# Nanobody mutations at the interface with a Trm112 family protein

The target is a Trm112 family protein from Nitrososphaerota.

Target sequence: MNKKMIDMLVCPIDKQFPLELHEVKSKQEAILEGVLFCSKCSRFYPIIEEIPIMLPDELRDKKQDMDFLEKNKQKLPQKIIKDAKPWHL

Starting nanobody, numbered sequentially along the chain: QVQLVETGGGLVQPGGSLKLSCAASGSIIIYYNIGWYRQAPGKQRELVATMFAGGGVISEDSVKGRFTISRDNAKNTVYLQMNSLKPEDTAVYYCNAGRYRRRRENYWGQGTQVTVSS

A model of the two together, with the target as the first chain:
């Protein structure tokens, strides 16, 4: 995901702008891994291999999301790891 | 495997309009981030517009207000409506479908030529 995209992205559920960007791995202007977080509904949206996964809850992959949170639990804020929606650790 | 086929390119005068189509097969495109990219001769491929699976749309500053991305789910097709075309819009236009679900998926069409010239 290009970092400039954050200025145009809204929460797919409630249209909140801006989303919080939490970078886990970046290279120049590209975010390879990270989280887009909605402060209004507390949903998190992973960025994996540069791809933002901005899906409604029913289309999310729970195992993939839980594996992602476990992998990155030391690099992300507790409000995401312990309290985010649709699920958390 | 997803296959993408772009159509709708052609020769048009400055100020004219074209509508590009990206027809997909092999999967339902509503689960994908769909992007239009363009490449002019001797230049790098650049993003034109993206529709995210969740419905958000972004576009490059140079095309804002002139280009509109849309989707027809029944036809499994994404469109790029191009208005007020300029000579600098001349390029091969490519459709891209991307998502991450257990693995990275990234598919490209063959491209369609758009030429804006007097």
């Amino acid at each position: 995901m290009n970092k400039k995209m954050i200025d145009m992205l809204v929460c797919p559920i409630d249209k909140q702008f801006p989303l919080e960007l939490h970078e886990v791995k970046s290279k120049q202007e590209a975010i390879l891994e990270g989280v887009l977080f909605c402060s209004k509904c507390s949903r998190f949206y992973p960025i994996i291999e540069e791809i933002p996964i901005m899906l409604p809850d029913e289309l999310r992959d729970k195992k993939q999301d839980m594996d992602f949170l476990e992998k990155n639990k030391q690099k992300l804020p507790q409000k995401i790891i312990k309290d985010a929606k649709p699920w958390h650790l | 495997q997803v296959q993408l086929v772009e159509t709708g390119g052609g020769l048009v005068q400055p100020g004219g309009s074209l509508k590009l189509s990206c027809a997909a097969s092999g999967s339902i495109i509503i689960y994908y981030n769909i992007g239009w990219y363009r490449q002019a001769p001797g230049k790098q491929r650049e993003l034109v517009a993206t529709m995210f699976a969740g419905g958000g749309v972004i576009s490059e500053d140079s095309v804002k207000g002139r280009f509109t991305i849309s989707r027809d789910n029944a036809k499994n097709t994404v469109y790029l409506q191009m208005n007020s075309l300029k000579p600098e819009d001349t390029a091969v236009y490519y459709c891209n479908a991307g998502r991450y679900r257990r693995r990275r998926e990234n598919y490209w069409g063959q491209g369609t030529q758009v030429t804006v010239s007097s």

All structures and binding effects described here are computed predictions, not measurements.

## 1. Y31G+F52W+R102K+R104L

Judged against the starting design, the first lead, Y31G+F52W+R102K+R104L has a far looser predicted hold on the target. In the lead, Tyr31 (CDR1) rests on target Leu59, Phe52 (CDR2) on target Leu9 and Pro52, and Arg104 (CDR3) on target Glu49 and Ile51. Arg102 (CDR3) forms a salt bridge with target Asp61. With all three loops altered, the mutant has no reliable pose, and no single mutation can be blamed.

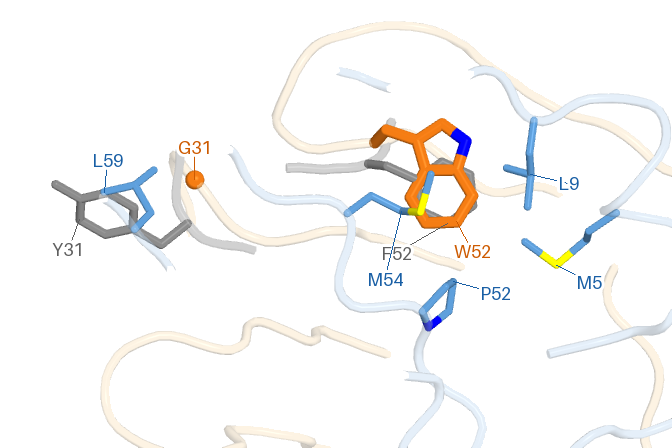
F52W and Y31G with target Met5, Leu9, Pro52, Met54 and Leu59, showing old side chains in gray, new ones in orange and target residues in blue. Throughout, dashed lines are the polar contacts of just the one model drawn; some don't hold up in repeat predictions, and the text doesn't count them.

## 2. Y31T+I58R+Y100L+R101S

For Y31T+I58R+Y100L+R101S, the computed verdict is a large loss. Besides Tyr31, the binder gives up Ile58 (CDR2), which lies against the target's helical Met5 and Met8, and Arg101 (CDR3), which also pairs with target Asp61. It loses Tyr100 (CDR3) too, which nestles among target Ile48, Glu49, Ile51, Ile53 and Gln64. No convincing complex emerges, and the individual effects cannot be separated.

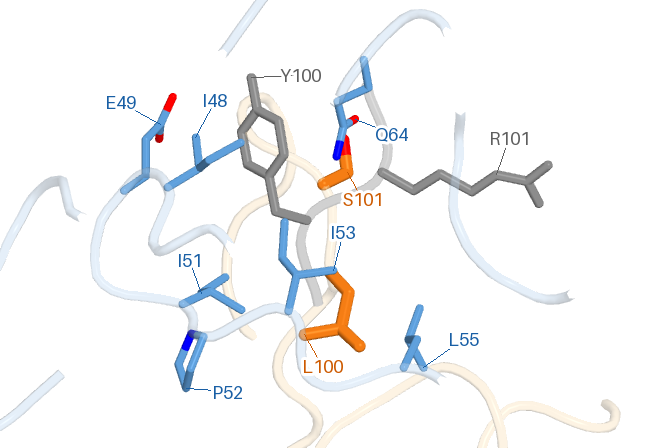
Y100L and R101S, superposed on the lead's pose, near target Ile48, Glu49, Ile51, Ile53 and Gln64.

## 3. R102M

With R102M, predicted binding comes out much weaker than for the current lead. Binder Arg102 pairs with target Asp61, leans on target Lys63 and makes a backbone hydrogen bond to target Gln64. Methionine is similarly long and flexible, yet the mutant cannot be placed with confidence, suggesting that arginine's polar tip matters.

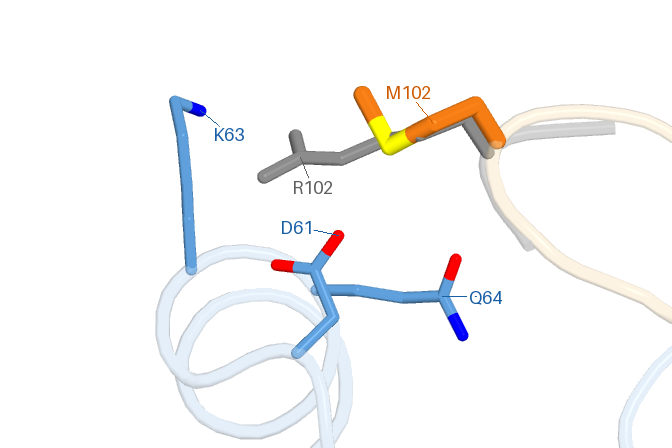
R102M with target Asp61, Lys63 and Gln64.

## 4. R101P

In the model, R101P renders the binder far less adherent to the target. Proline cannot reproduce the salt bridge to target Asp61, and it restricts the CDR3 backbone between two contacting residues. Either effect could explain why no dependable pose is found.

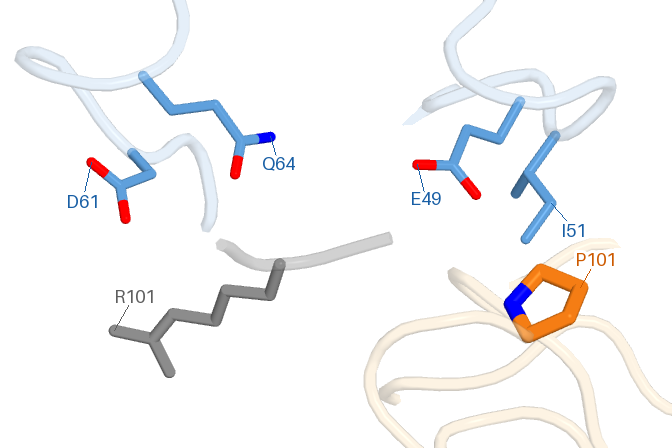
R101P, superposed on the lead's pose, with target Glu49, Ile51, Asp61 and Gln64.

## 5. I58A

As for I58A, the mutant is expected to bind about as well as the current lead, and it is not retained. The shorter CDR2 side chain still meets target Met8 but leaves target Met5, which binder Leu47 now contacts. Isoleucine's bulk appears dispensable, perhaps because Leu47 compensates.

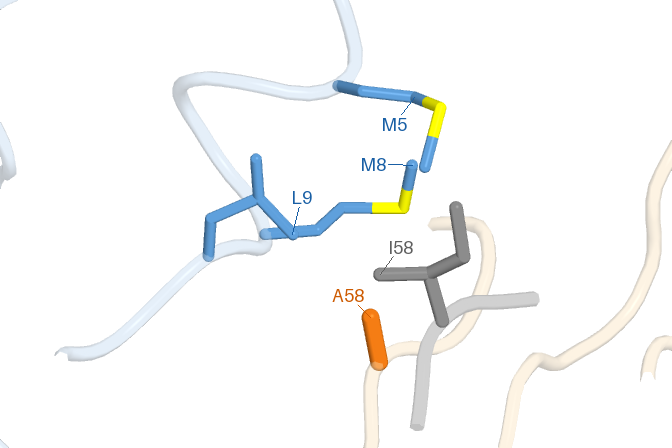
I58A with target Met5, Met8 and Leu9.

## 6. N33K

Relative to the current lead, the modelled grip of N33K is far looser. Asn33 in CDR1 forms a hydrogen bond to the backbone of target Pro52, whereas the mutant has no well-defined placement. A backbone partner has little freedom to move, so lysine is probably too long for this site.

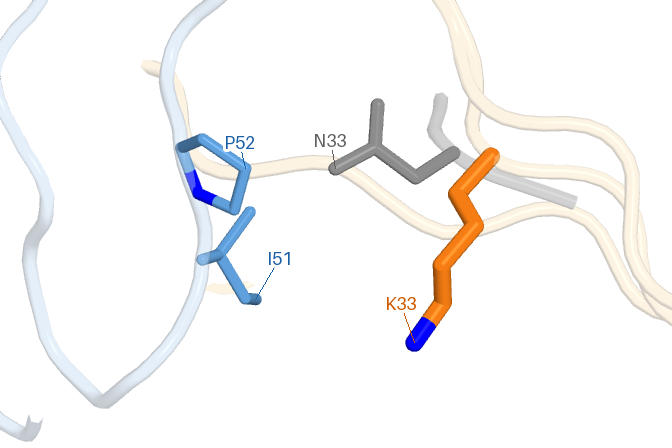
N33K with target Ile51 and Pro52.

## 7. R102Q

The predicted verdict on R102Q is a loss. Binder Gln102 keeps the backbone hydrogen bond to target Gln64 but gives up the contacts with target Asp61 and Lys63, while binder Ala53 gains one with target Leu55. The penalty is smaller than for methionine, possibly because a neutral amide suits these polar surroundings better.

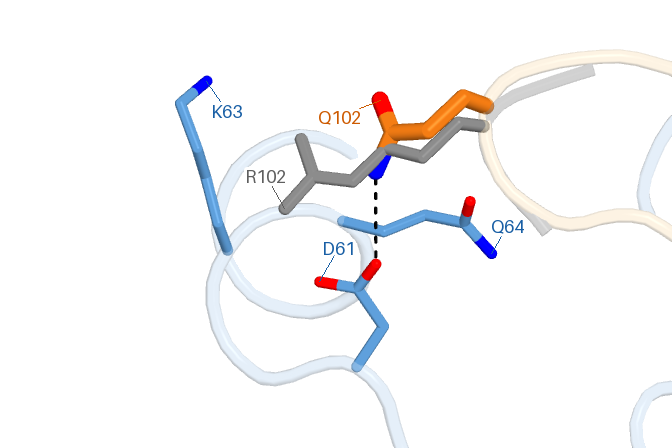
R102Q with target Asp61, Lys63 and Gln64.

## 8. R102D

With R102D, computed binding is much weaker than for the current lead. No trustworthy pose remains. A short, negative side chain replaces a positive partner of target Asp61, plausibly turning attraction into repulsion.

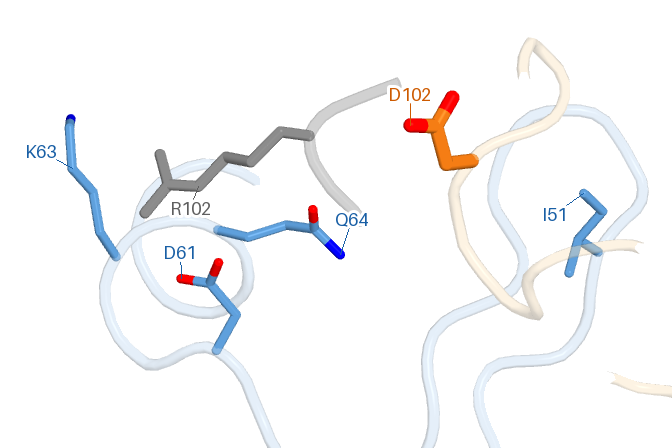
R102D, superposed on the lead's pose, with target Ile51, Asp61, Lys63 and Gln64.

## 9. R99L

R99L sharply lowers the binder's predicted affinity. Arg99 in CDR3 only grazes target Ile51, so its contacts do not explain why the mutant lacks a credible pose. It may help to shape the loop.

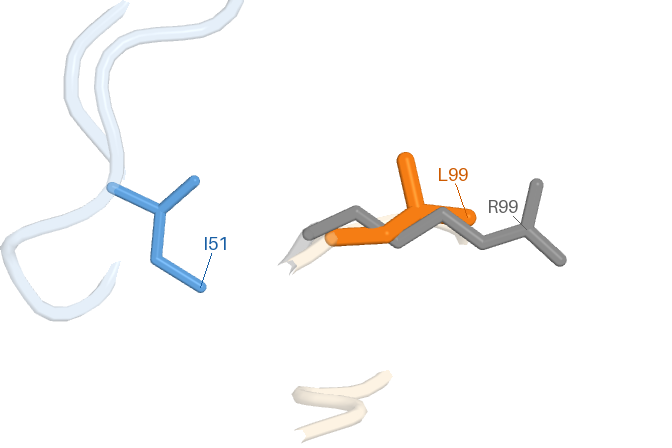
R99L with target Ile51.

## 10. G54M

The G54M mutant is predicted to bind more loosely than the current lead. Gly54 in CDR2 shares a backbone-to-backbone hydrogen bond with target Met54. The new side chain reaches target Pro12, Leu55 and Pro56, but that bond disappears. The added packing apparently cannot replace the close backbone approach that glycine allows.

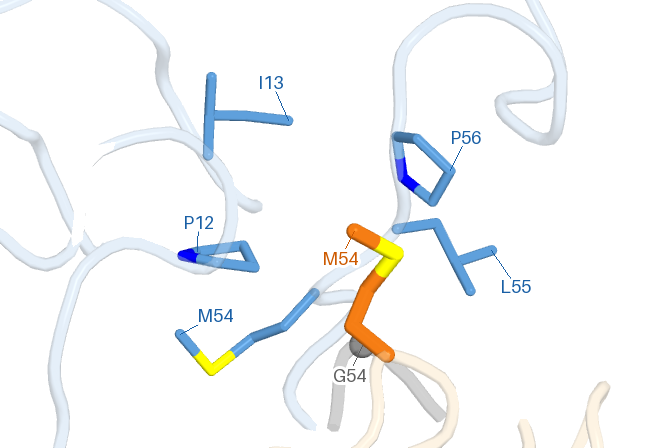
Binder mutation G54M with target Pro12, Ile13, Met54, Leu55 and Pro56.

## 11. V57T

Judged against the current lead, still the starting design, V57T has a firmer predicted hold and becomes the new lead. Neither valine nor the similarly sized, more polar threonine makes a persistent target contact from this CDR2 position. Binder Ala53 now settles against target Leu55, which may reflect a loop adjustment. That contact also appears with R102Q, however, so it does not by itself ensure a gain.

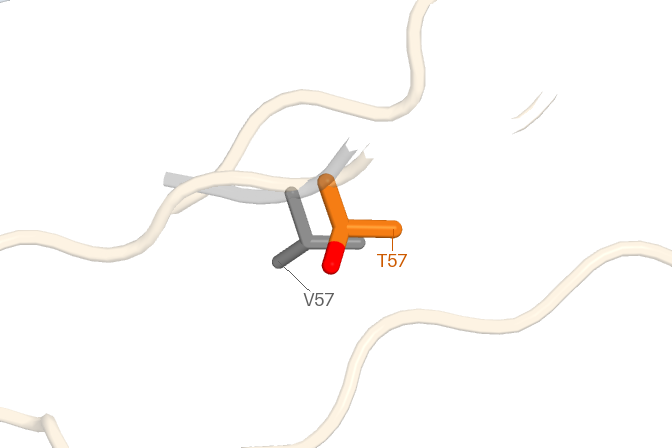
V57T, with no target residue close enough to be drawn.

## 12. F52L+I58T+Y100E+R101H

For F52L+I58T+Y100E+R101H, the computed verdict is a heavy loss. The binder sheds two aromatic rings that cover largely nonpolar surface, the isoleucine beside target Met5 and Met8, and one arginine paired with target Asp61. Glutamate seems ill suited to the target isoleucines around binder Tyr100, but four mutations and an uncertain pose leave the cause unresolved.

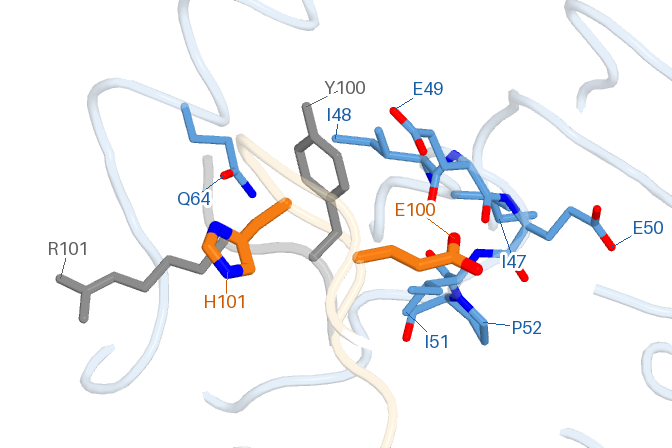
Y100E and R101H, superposed on the lead's pose, near target Ile48, Glu49, Glu50, Ile51 and Gln64.

## 13. I58G

With I58G, predicted binding comes out stronger than for the current lead, and the mutation is carried forward with V57T. Binder position 58 loses its packing against target Met5 and Met8 and now only brushes the latter, while binder Phe52 gains a contact with target Met54. Glycine may let CDR2 settle in a way that alanine does not, although alanine was tried before V57T was present.

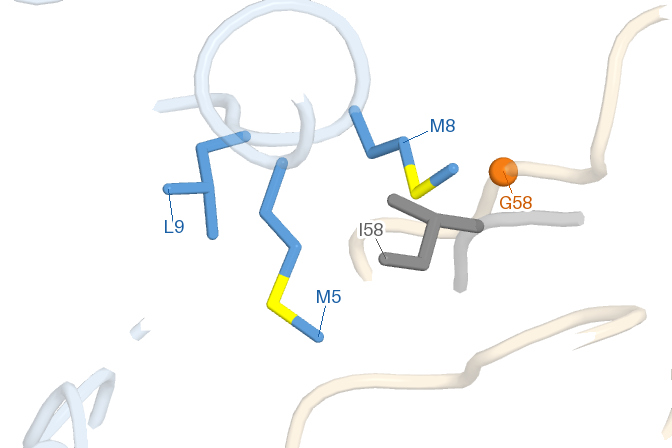
I58G with target Met5, Met8 and Leu9.

## 14. S59F

In the model, S59F makes the binder adhere less well than the current lead. Like serine, phenylalanine at this CDR2 position merely skims target Met8, so the ring finds little to cover. Binder Leu47 gains a contact with target Met5, and the contacts offer no clear reason for the decline.

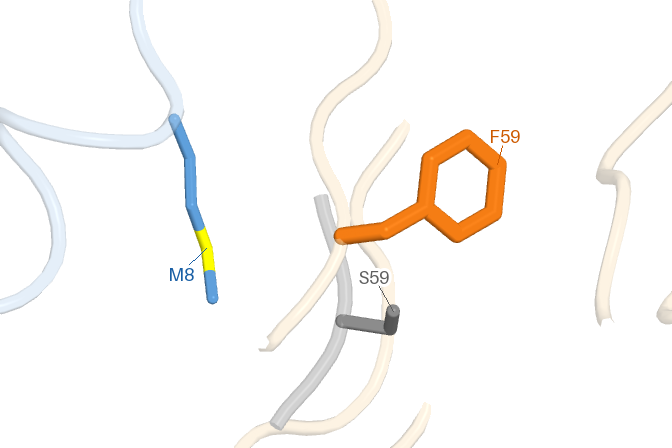
S59F with target Met8.

## 15. Y100S

As for Y100S, the mutant is expected to bind far more loosely than the current lead. Binder Tyr100 spans target Ile48 on a strand, Glu49, Ile51 and Ile53 in the following loop, and Gln64 on a helix. Serine is too small to cover this surface, and no secure pose is found. This isolated mutation suggests that the tyrosine side chain is a principal anchor.

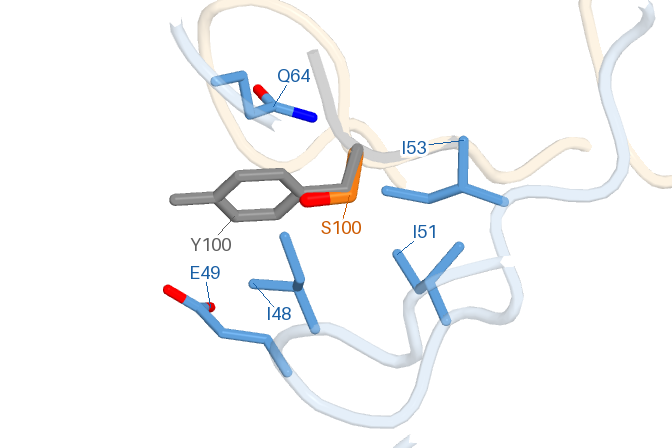
Y100S, superposed on the lead's pose, with target Ile48, Glu49, Ile51, Ile53 and Gln64.

## 16. A53E

Compared with the current lead, A53E has a far looser modelled hold. Glu53 in CDR2 still lies against target Leu55, but binder Tyr31 loses target Leu59 and binder Arg101 loses its salt bridge to target Asp61. Binder Leu47 gains packing with target Met5, and binder Arg104 a hydrogen bond to the backbone of target Glu49. A larger, charged residue beside a leucine plausibly shifts the whole interface.

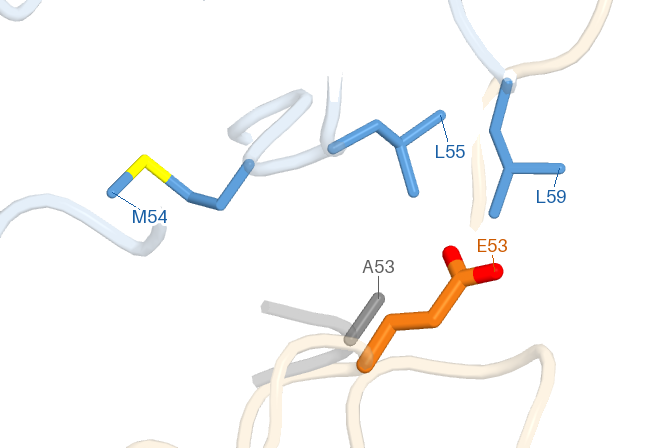
A53E with target Met54, Leu55 and Leu59.

## 17. G56N+S59I+R99F+E105D

The predicted verdict on G56N+S59I+R99F+E105D is a large loss. In CDR2, Gly56 lightly touches target Met8 and Val10, and Ser59 just reaches target Met8. In CDR3, Arg99 grazes target Ile51 and Glu105 has no lasting target contact. These marginal contacts do not explain the absence of a reliable pose. The R99L result makes Arg99 a suspect, but its role is not isolated here.

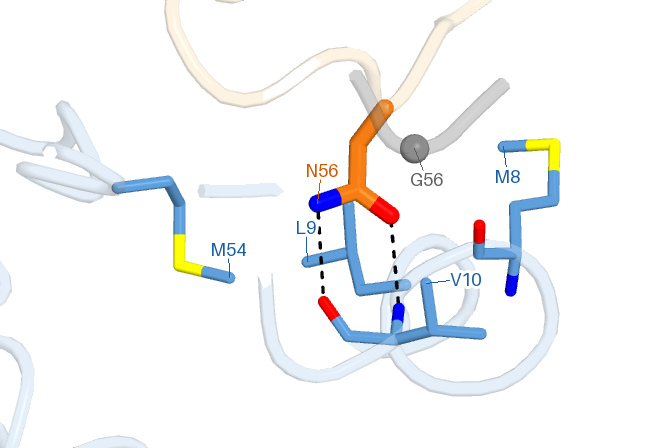
G56N with target Met8, Leu9, Val10 and Met54.

## 18. I30E+Y31L+G98V+R102Y

With I30E+Y31L+G98V+R102Y, computed binding is stronger than for the current lead, and all four mutations are kept. In CDR1, Glu30 reaches target Leu59 where isoleucine had no stable contact, and Leu31 covers target Leu55 as well as Leu59. In CDR3, Val98 adds nonpolar packing against target Ile51 that glycine could not supply.

Binder Tyr102 exchanges the salt bridge to target Asp61 for a hydrogen bond, lies against target Asp61 and Gln64, and keeps the backbone bond to the latter. It also removes a positive charge near target Lys63, which may relieve repulsion. Binder Phe52 loses its contact with target Met54. The gain can be credited only to the combination.

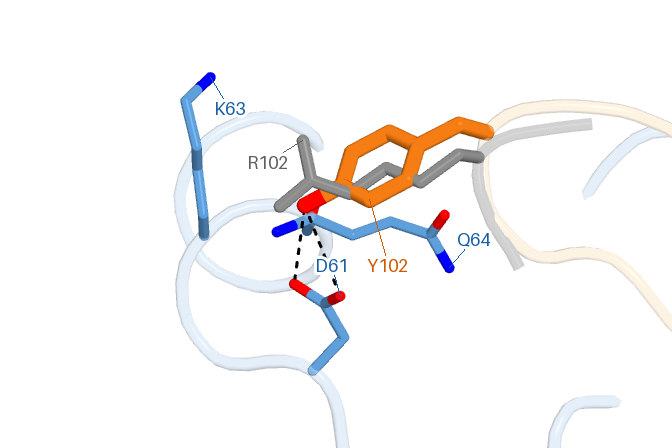
R102Y with target Asp61, Lys63 and Gln64.

## 19. N33P+T57V+G58V+Y102K

N33P+T57V+G58V+Y102K greatly reduces predicted affinity, and the current lead stands. Proline removes the binder amide that bonds to the backbone of target Pro52, and lysine replaces the ring lying against target Asp61 and Gln64. The two valines displace favorable CDR2 residues at the edge of target Met8. Any of these mutations could contribute to the lack of a convincing complex.

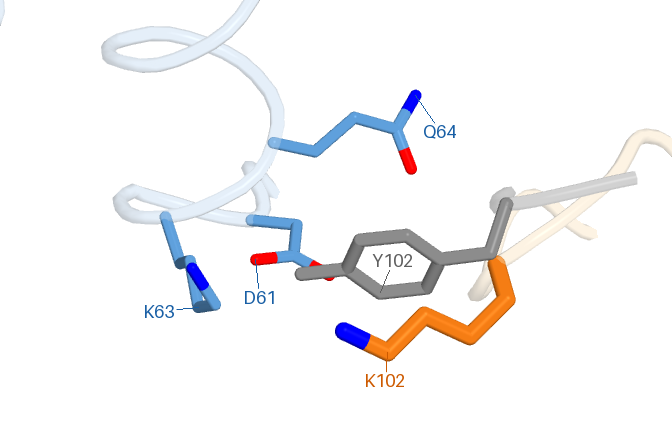
Y102K with target Asp61, Lys63 and Gln64.

## The final design and what the predictions favor

The best design overall is mutant 18, which carries I30E+Y31L+V57T+I58G+G98V+R102Y. It is predicted to bind far better than the starting nanobody, and its interface is modelled with confidence.

Final sequence: QVQLVETGGGLVQPGGSLKLSCAASGSIIELYNIGWYRQAPGKQRELVATMFAGGGTGSEDSVKGRFTISRDNAKNTVYLQMNSLKPEDTAVYYCNAVRYRYRRENYWGQGTQVTVSS

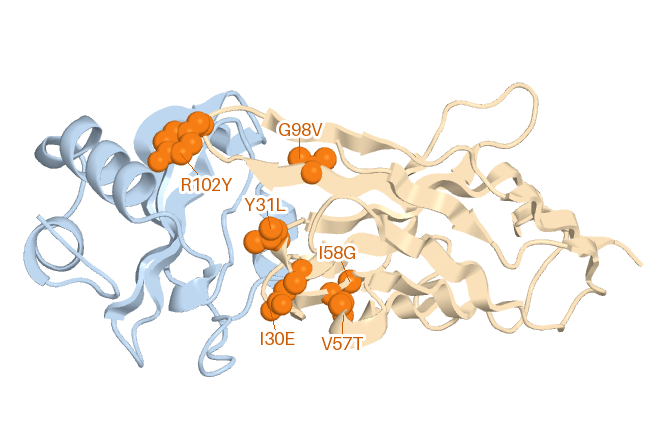
The whole final complex, with the target in pale blue, the binder in pale orange and side chains that differ from the start as orange spheres.

The predictions favor a CDR3 that covers the target's isoleucine-rich surface while engaging target Asp61. On the binder, this means a large aromatic side chain at 100, arginine at 101, and a residue at 102 that reaches the carboxylate with a hydrogen-bond donor. Arginine serves at 102, as does tyrosine in the final combination. Methionine, aspartate and, less severely, glutamine do worse, while lysine appears only in unsuccessful combinations. Binder Val98 and Arg104 add packing against target Ile51, and Arg104 also bonds to the backbone of target Glu49.

In the other loops, the predictions favor compact residues that meet the target's backbone: binder Asn33 for target Pro52, and binder Gly54 for target Met54. Nonpolar packing surrounds these bonds. Binder Phe52 covers target Met5, Met8, Leu9 and Pro52, binder Leu31 covers target Leu55 and Leu59, and binder Glu30 also rests on that last leucine. Threonine at binder position 57 and glycine at 58 are preferred despite making little direct contact.

The predictions disfavor lysine at binder position 33, glutamate at 53, added bulk at 54 or 59, a small side chain at 100 and proline at 101. They also argue against a hydrophobic replacement for binder Arg99, which appears to matter although it scarcely meets the target.